# Mutating a minibinder against a Plantactinospora DUF4352 protein

The starting design is an 84-residue helical minibinder with no well-defined position on its target, a DUF4352 domain-containing protein from Plantactinospora. The target sequence may cover just one domain. Every structure and binding effect described here is a computational prediction, not a measurement.

Target: MAADSKPLPGSTLPGTKLKFGQEAVITVGVGPGRSLVGLTVTGVERGTAEDLEVVRASVPTVGDRPVGSLYFVKAVLENKDGRHFDSSYSGPLLRGTTESGEDAAALRLAFIEIGLLNCPMGAPPPPEFSTRGGRRDHCQIVFSSPANPVTSVGFQAESGKPDITWE

Starting design: LSSIREKFRKPIEAVKKDPKEAIDVKAKAVLKDLGFLEEEEIEEILDELRKVIEEGGDPDALYDLLEEKITKFADAYLVKNFLQ

This is the structural model for those sequences.
Amino acid sequence: MAADSKPLPGSTLPGTKLKFGQEAVITVGVGPGRSLVGLTVTGVERGTAEDLEVVRASVPTVGDRPVGSLYFVKAVLENKDGRHFDSSYSGPLLRGTTESGEDAAALRLAFIEIGLLNCPMGAPPPPEFSTRGGRRDHCQIVFSSPANPVTSVGFQAESGKPDITWE
Amino acid sequence: LSSIREKFRKPIEAVKKDPKEAIDVKAKAVLKDLGFLEEEEIEEILDELRKVIEEGGDPDALYDLLEEKITKFADAYLVKNFLQ
């Protein structure tokens, strides 16, 4: 009963500090539908001016606003339990933290796919992800200035608790 | 590219039979799966859905609330972070 709000056994503890390339295990879903997903943040890449123009064209709320540079938070997800994931699952929200310790602005998409080969944010999970051990790429677009690059990534596993982080 | 009505159809259809499960389990699961809402934002949306249900709101009022709040959180975060 009370366990429905708790992470499943095997989940990485909030506040755990990892290096890029190390896997966290997260709990996804609610109540009896909870399952485990491996989340490996592999790195942060700076996008090009051409990438930004694709984002501006694809996302009206970005448009021609002065958003700085794109950074791509790259990750891999692994389905640990073989749960079915349909097109409603976009993957976890990832947070970027800059070299100066500030939060980078995260692009939030409501039902939009970005047509970037290097960061296809918003793409639905492929059918093979719905198998035990199935994998998919995950990418989160964040913004910051070129002078203040994103160097750390966070995931909030539980409200009110510190993020799991990678750097 | 699904609409909010499509993603929330099952939770909203479940409200009459079991409003607590429909909101606290079914709707919450969909909100978390969207992948761009923070936990605090999810709880705010759920609280507002509960209020509409208590006031006797119909399914269209619930769908309209979901569309309004989800879009507002996505847009407000971008506006706040782009103003420097």
């Amino acid at each position: 009963m009370a366990a429905d709000s708790k992470p499943l056994p095997g989940s990485t503890l909030p506040g755990t500090k990892l290096k890029f390339g190390q896997e966290a295990v997260i709990t996804v879903g609610v109540g009896p539908g909870r399952s485990l997903v491996g989340l490996t943040v592999t790195g942060v890449e700076r996008g090009t001016a051409e990438d930004l123009e694709v984002v501006r064209a694809s996302v009206p709320t970005v448009g021609d606003r002065p958003v700085g540079s794109l950074y791509f938070v790259k990750a891999v997800l692994e389905n640990k339990d073989g749960r079915h994931f349909d097109s409603s699952y976009s993957g976890p929200l990832l947070r970027g933290t800059t070299e100066s310790g500030e939060d980078a602005a995260a692009l939030r998409l409501a039902f939009i796919e970005i047509g970037l080969l290097n960061c296809p944010m918003g793409a639905p999970p492929p059918p093979e992800f719905s198998t035990r051990g199935g994998r998919r790429d995950h990418c989160q677009i964040v913004f910051s200035s070129p002078a203040n690059p994103v160097t750390s990534v966070g995931f909030q596993a539980e409200s009110g608790k510190p993020d799991i982080t990678w750097e | 590219l699904s609409s909010i009505r499509e993603k929330f159809r099952k939770p909203i259809e479940a409200v009459k039979k079991d409003p607590k499960e429909a909101i606290d389990v079914k709707a919450k699961a969909v909100l978390k799966d969207l992948g761009f809402l923070e936990e605090e934002e999810i709880e705010e949306i759920l609280d507002e859905l509960r209020k509409v249900i208590e006031e006797g709101g119909d399914p269209d009022a619930l769908y309209d609330l979901l569309e309004e709040k989800i879009t507002k959180f996505a847009d407000a975060y971008l506006v706040k972070n782009f103003l420097q």

Each trial mutates the current lead, meaning the best design so far, and is compared with it. Mutations are always in the binder.

## Trial 1: G35E

What is the predicted effect of G35E on binding?

Result: Decline. The mutation puts a charged side chain on a flexible loop glycine. Neither version settles into a reliable pose, so contacts cannot explain the difference. The starting design remains the current lead.

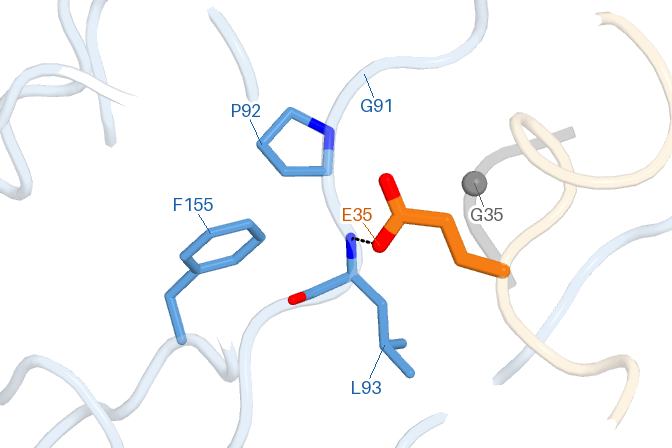
G35E near target G91, P92, L93 and F155, with the old side chain gray, the new one orange and target residues blue. Here and below, any dashes link polar atoms that lie close in one sampled model; the text counts only contacts that most of the models share.

## Trial 2: A74Q

Does A74Q bring stronger predicted binding than the current lead?

Result: Yes, much stronger. The binder now takes a defined pose, with Q74 in helix 4 resting against target L109 and hydrogen bonding to the backbone of target A110. Glutamine offers reach and a polar tip that alanine lacks, which probably lets it anchor to this loop. A74Q is carried forward.

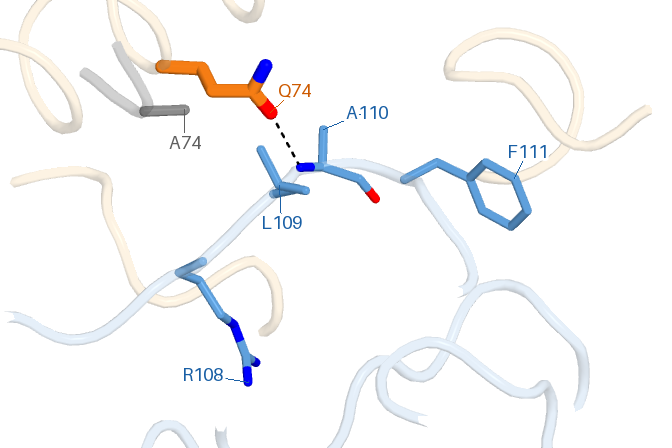
A74Q with target R108, L109, A110 and F111.

## Trial 3: L34K, I70V and F82L

Suppose L34K, I70V and F82L were present. Would the predicted binding be poorer?

Result: Yes, far poorer. In the current lead, L34 in helix 2 lies against target A110 and makes a backbone hydrogen bond to target R108. In helix 4, I70 grazes target A110, while F82 presses on target A105 and F143.

The variant has no dependable pose. Adding a charge at one nonpolar contact and shrinking two others could each do harm, and this trial cannot separate them. All three are dropped.

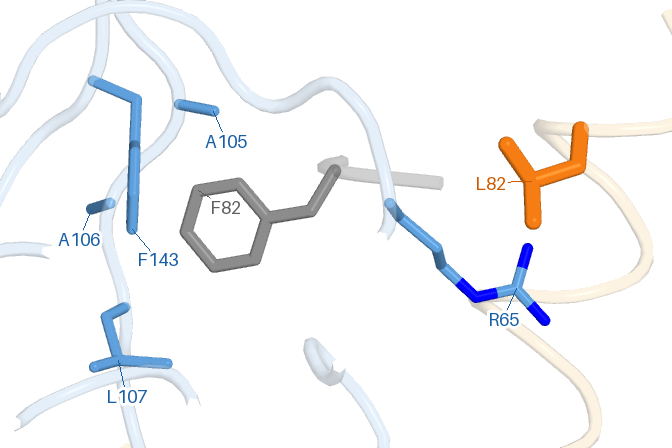
F82L, with the variant laid onto the earlier design's pose, near target A105, L107 and F143.

## Trial 4: D33N

Is D33N expected to improve affinity for the target?

Result: Yes, predicted affinity improves. D33 in helix 2 contacts target Y89 and S90 and hydrogen bonds with target S90, G91 and R108. N33, similar in shape but uncharged, only brushes target G91 and L93 in this model.

Elsewhere, binder E6 and D75 gain hydrogen bonds to target S87 and T61 respectively, while binder K7 loses its bond to target S87, and binder V25 and K28 lose their packing. These contacts do not clearly explain the gain, though a neutral group may be easier to bury against the loop. D33N joins the current lead.

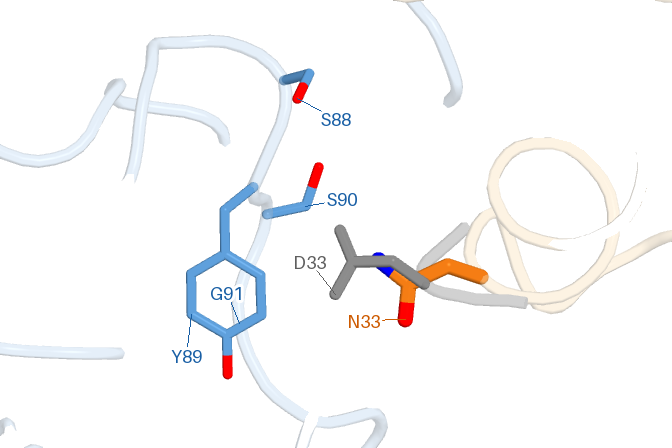
D33N with target S88, Y89, S90 and G91.

## Trial 5: F82K

Which is predicted to bind more tightly, the F82K variant or the current lead?

Result: The current lead, by a wide margin. F82, toward the end of helix 4, nestles against target V62, V67 and F143. K82 makes no lasting contact, and the binder shifts, losing hydrogen bonds from its helix 1 to target S87 and S90. A charged lysine probably cannot replace an aromatic ring on this hydrophobic patch. F82 stays.

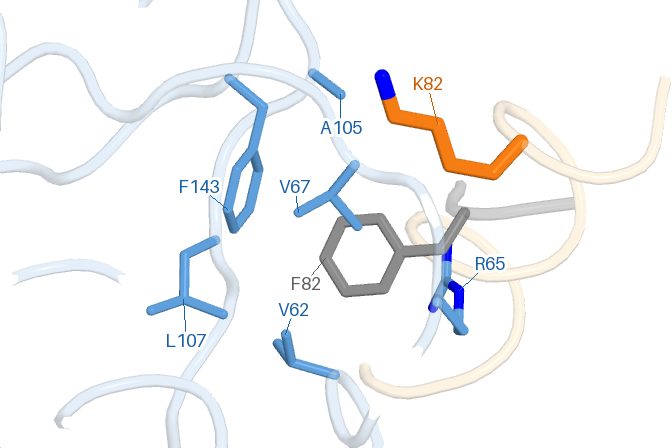
F82K with target V62, V67, L107 and F143.

## Trial 6: I4L, Q74A and V79I

If I4L, Q74A and V79I were made, would the modelled binding be stronger or weaker?

Result: Much weaker. In the current lead, I4 in helix 1 leans on target F111, and V79 in helix 4 skims target T61 and R65. Q74 contacts target L109 and F111 and bonds to the target's A110 backbone.

With the mutations, a defined pose disappears. Q74A is the likeliest cause, since it undoes trial 2, although the two conservative swaps may contribute. None is kept.

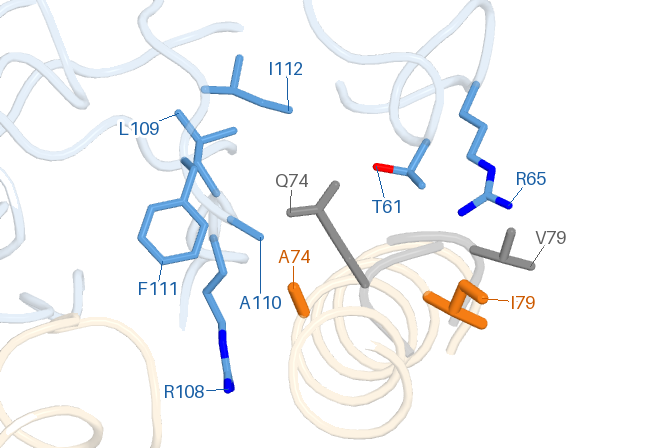
Q74A and V79I with target T61, R65, L109, A110 and F111.

## Trial 7: F36M

What verdict describes the computed effect of F36M on binding?

Result: Decline. F36, in the loop after helix 2, lies across target R108, L109 and A110. M36 keeps these partners and adds a backbone hydrogen bond to target R108, but the pose shifts and binder E6 and K7 lose their bonds to target S87 and S90. A rigid ring may position the binder better than a flexible chain does. F36 is retained.

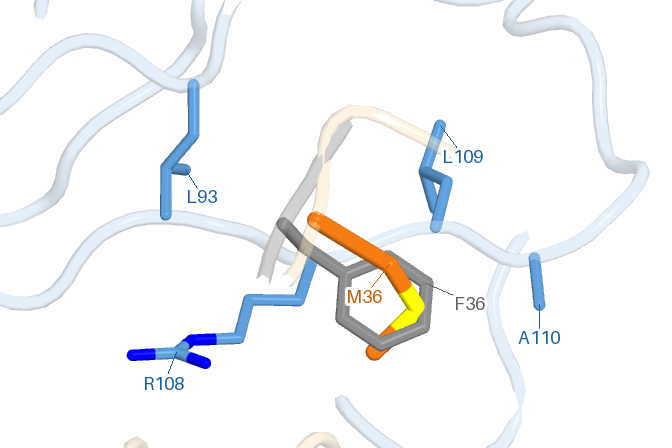
F36M, with the old binder laid onto the new pose, near target R108, L109 and A110.

## Trial 8: K7R, F73K and L83G

Do K7R, F73K and L83G together strengthen predicted binding?

Result: Yes, it strengthens. K7 in helix 1 rests on target S88 and A110 and hydrogen bonds to target S90. R7 keeps the S90 bond and adds one from its own backbone to target S88. Position 73 in helix 4 has no persistent target contact before or after, and loop position 83 grazes target R65 either way.

Binder V25, K28 and V30 gain packing on target P32, V30 and S88 respectively, while binder K10 loses a salt bridge to target D86. Arginine's many hydrogen-bond donors plausibly suit a serine-rich loop, but no single mutation can take the credit. All three enter the current lead.

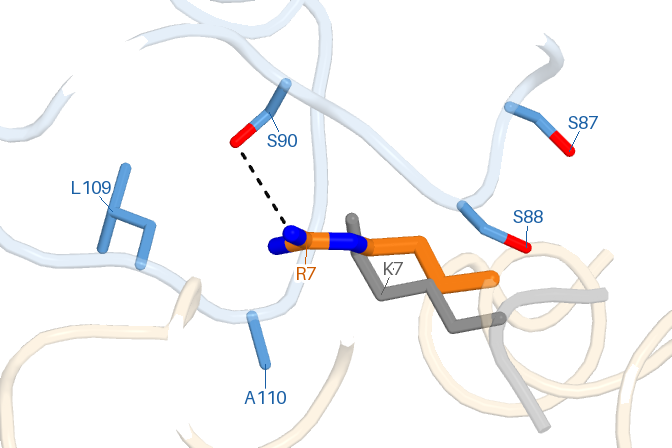
K7R with target S87, S88, S90 and A110.

## Trial 9: E6D, D24G and N33D

With E6D, D24G and N33D in place, would this be a poorer binder in the prediction?

Result: Yes, a much poorer one. Shortening E6 in helix 1 removes its side-chain hydrogen bond to target S87, leaving only the backbone bond. In helix 2, D24G gives up a light touch on target V30 and may loosen the helix.

In the current lead, N33 sits against target Y89 and hydrogen bonds to the target's S90 side chain and S90 and G91 backbone. D33 makes only glancing contacts here. Harm from restoring the charge would agree with trial 4, but the three effects are entangled. The set is discarded.

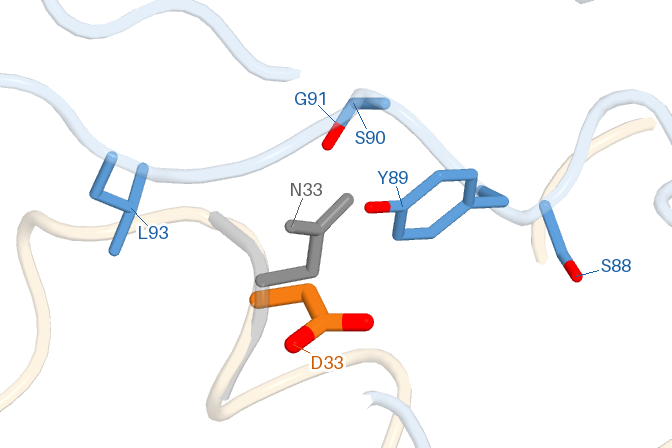
N33D with target Y89, S90, G91 and L93.

## Trial 10: L34M

Does L34M raise the computed affinity?

Result: No, computed affinity drops. Both side chains reach from helix 2 to target A110, but the variant loses the contacts that binder R7 and V30 make with target S88. Branched leucine may hold this region in place better than flexible methionine, although the local contact shows no clear difference. L34 stays.

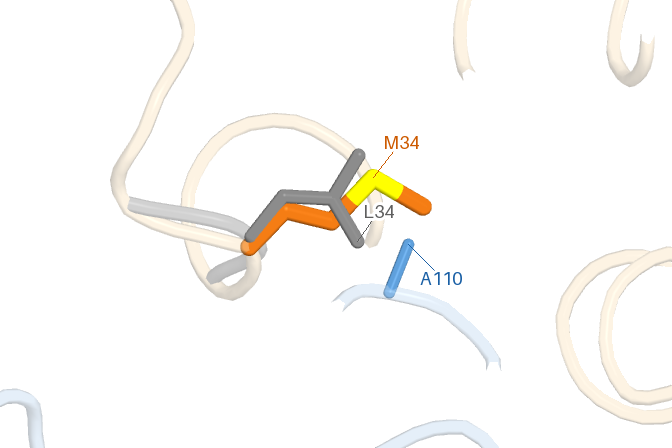
L34M with target A110.

## Trial 11: N33M

Between the N33M variant and the current lead, which is expected to bind more tightly?

Result: The current lead, by far. M33 still touches target Y89, but asparagine's hydrogen bonds to target S90 and G91 are gone. Binder V25 and K28 also lose their packing, and a regained salt bridge from binder K10 to target D86 does not compensate. Taken with the aspartate variants, this suggests that position 33 needs a side chain that is both polar and uncharged. N33 is kept.

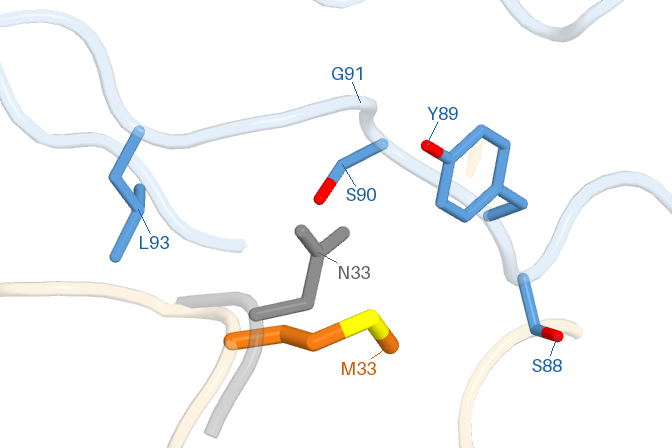
N33M with target Y89, S90 and G91.

## Trial 12: Y77Q

Would Y77Q make predicted binding stronger or weaker?

Result: Weaker. Y77 in helix 4 lies against target R108 and hydrogen bonds to the backbone of target A106. Q77 only skims target A105, A106 and R108, and the binder adopts a different pose. Tyrosine's flat face and distant hydroxyl probably do two jobs that glutamine cannot manage here. Y77 remains.

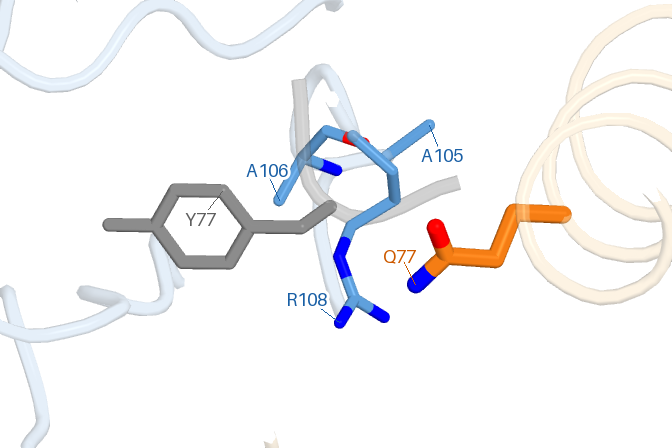
Y77Q, with the old binder laid onto the new pose, near target A105, A106 and R108.

## Trial 13: A29P

What effect is A29P predicted to have on binding?

Result: None. Alanine and proline both contact target V30 from helix 2. Elsewhere, salt bridges form from binder K10 to target D86 and from binder K32 to target D4, while hydrogen bonds to target S87 and S88 are lost. Proline often strains a helix, but here gains and losses may roughly cancel. The current lead keeps A29.

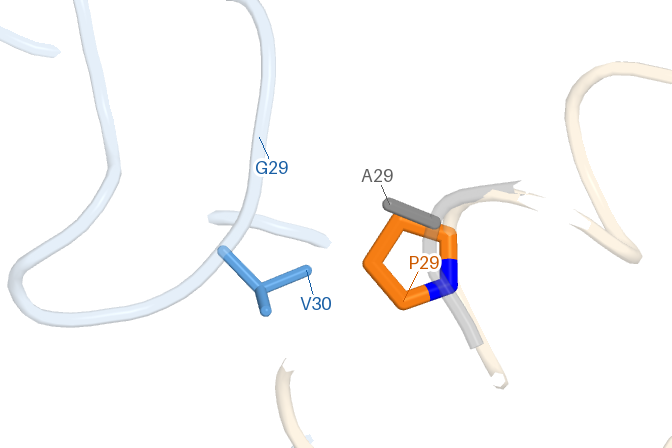
A29P with target G29 and V30.

## Trial 14: G35V

Does G35V give stronger modelled binding than the current lead?

Result: No, it weakens sharply. G35, in the loop after helix 2, just brushes target L93 and R108. With valine there, the binder has no reliable pose. Since glutamate also does worse in trial 1, the loop may need glycine's backbone freedom or lack room for a side chain. G35 stays.

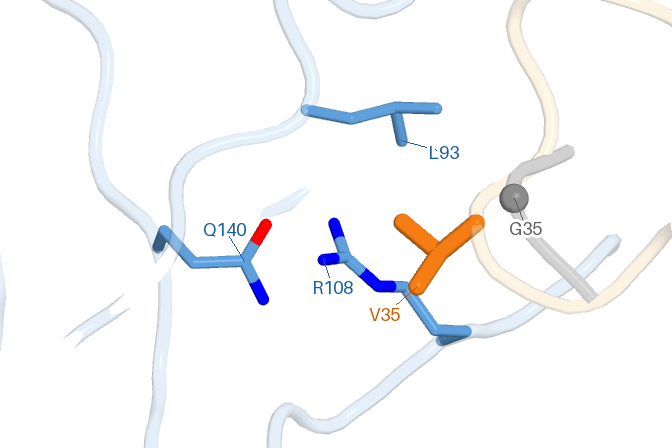
G35V, with the variant laid onto the earlier design's pose, near target L93, R108 and Q140.

## Trial 15: G83W

Suppose the binder carried G83W. Would its predicted binding suffer?

Result: No, it is about as good as before. G83, in the tail after helix 4, only grazes target R65. W83 rests against that arginine, bonds to it through its own backbone, and hydrogen bonds to the backbone of target T61. The added contacts bring no clear benefit, perhaps because pinning down a mobile tail has a cost. The current lead keeps G83.

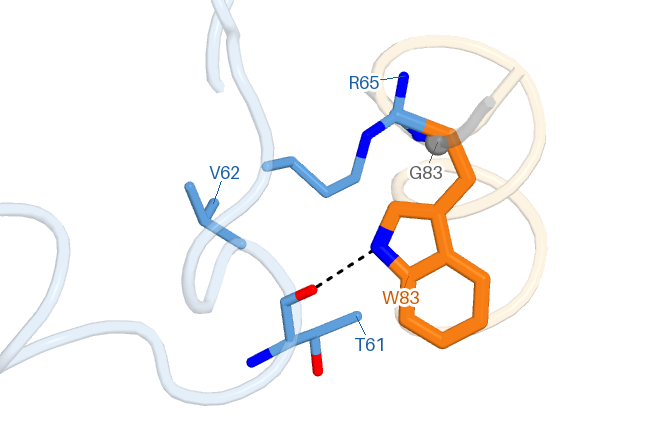
G83W with target T61, V62 and R65.

## Trial 16: P11L, K32F and L78V

Are P11L, K32F and L78V expected to improve affinity?

Result: No, predicted affinity falls steeply. In the current lead, P11 in helix 1 lightly touches target S88, K32 in helix 2 lies on target V30, and L78 in helix 4 contacts target T61 and L109.

The variant has no settled pose. Valine may be too short at 78, losing proline may reshape helix 1, or phenylalanine may fit poorly at 32. The trial cannot distinguish these, and none of the mutations is kept.

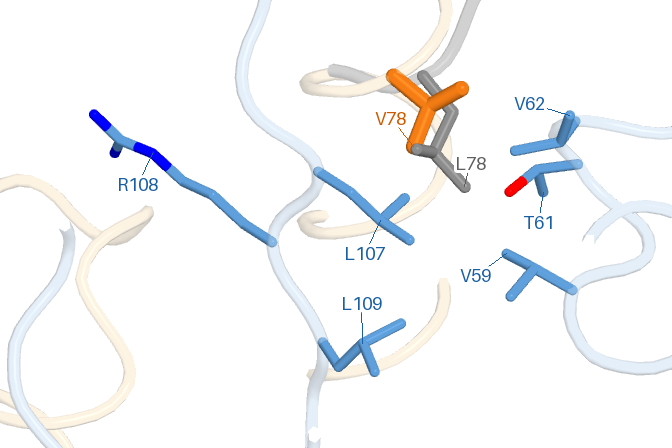
L78V with target T61, L107, R108 and L109.

## The final design

The best design overall comes from trial 8 and carries K7R, D33N, F73K, A74Q and L83G. It has a confidently modelled interface and is predicted to bind far better than the starting design.

Final design: LSSIRERFRKPIEAVKKDPKEAIDVKAKAVLKNLGFLEEEEIEEILDELRKVIEEGGDPDALYDLLEEKITKKQDAYLVKNFGQ

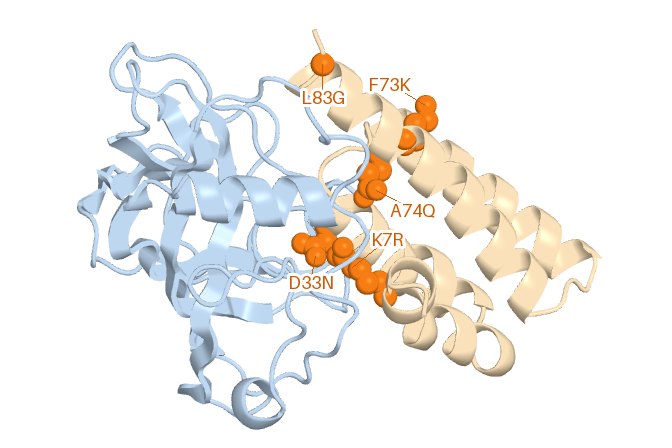
The whole final complex, with the target pale blue, the binder pale orange and side chains that differ from the start as orange spheres.

## What this target wants from a binder

The predictions favor a binder that grips the target's loop from A105 to F111. Binder Q74 gives the clearest gain, with a long, neutral side chain that both packs and bonds to the target backbone. Around it, the models prefer aromatic rings at binder 36 and 77 and leucine at 34, with binder I4 and L78 adding nonpolar contact. Binder F82 supplies a large hydrophobic group for the patch around target V67, L107 and F143.

Along the target's loop from S87 to G91, the predictions favor hydrogen-bonding partners, above all a neutral amide at binder 33. Binder E6 and R7 also bond there, and helix 2 rests on target V30 and P32, though the value of those individual contacts is less certain.

The predictions argue against a side chain at binder 35, lysine at 82, aspartate or methionine at 33, methionine at 34 or 36, and glutamine at 77. Positions 29 and 83 tolerate the changes tried, but extra contacts alone do not ensure better predicted binding.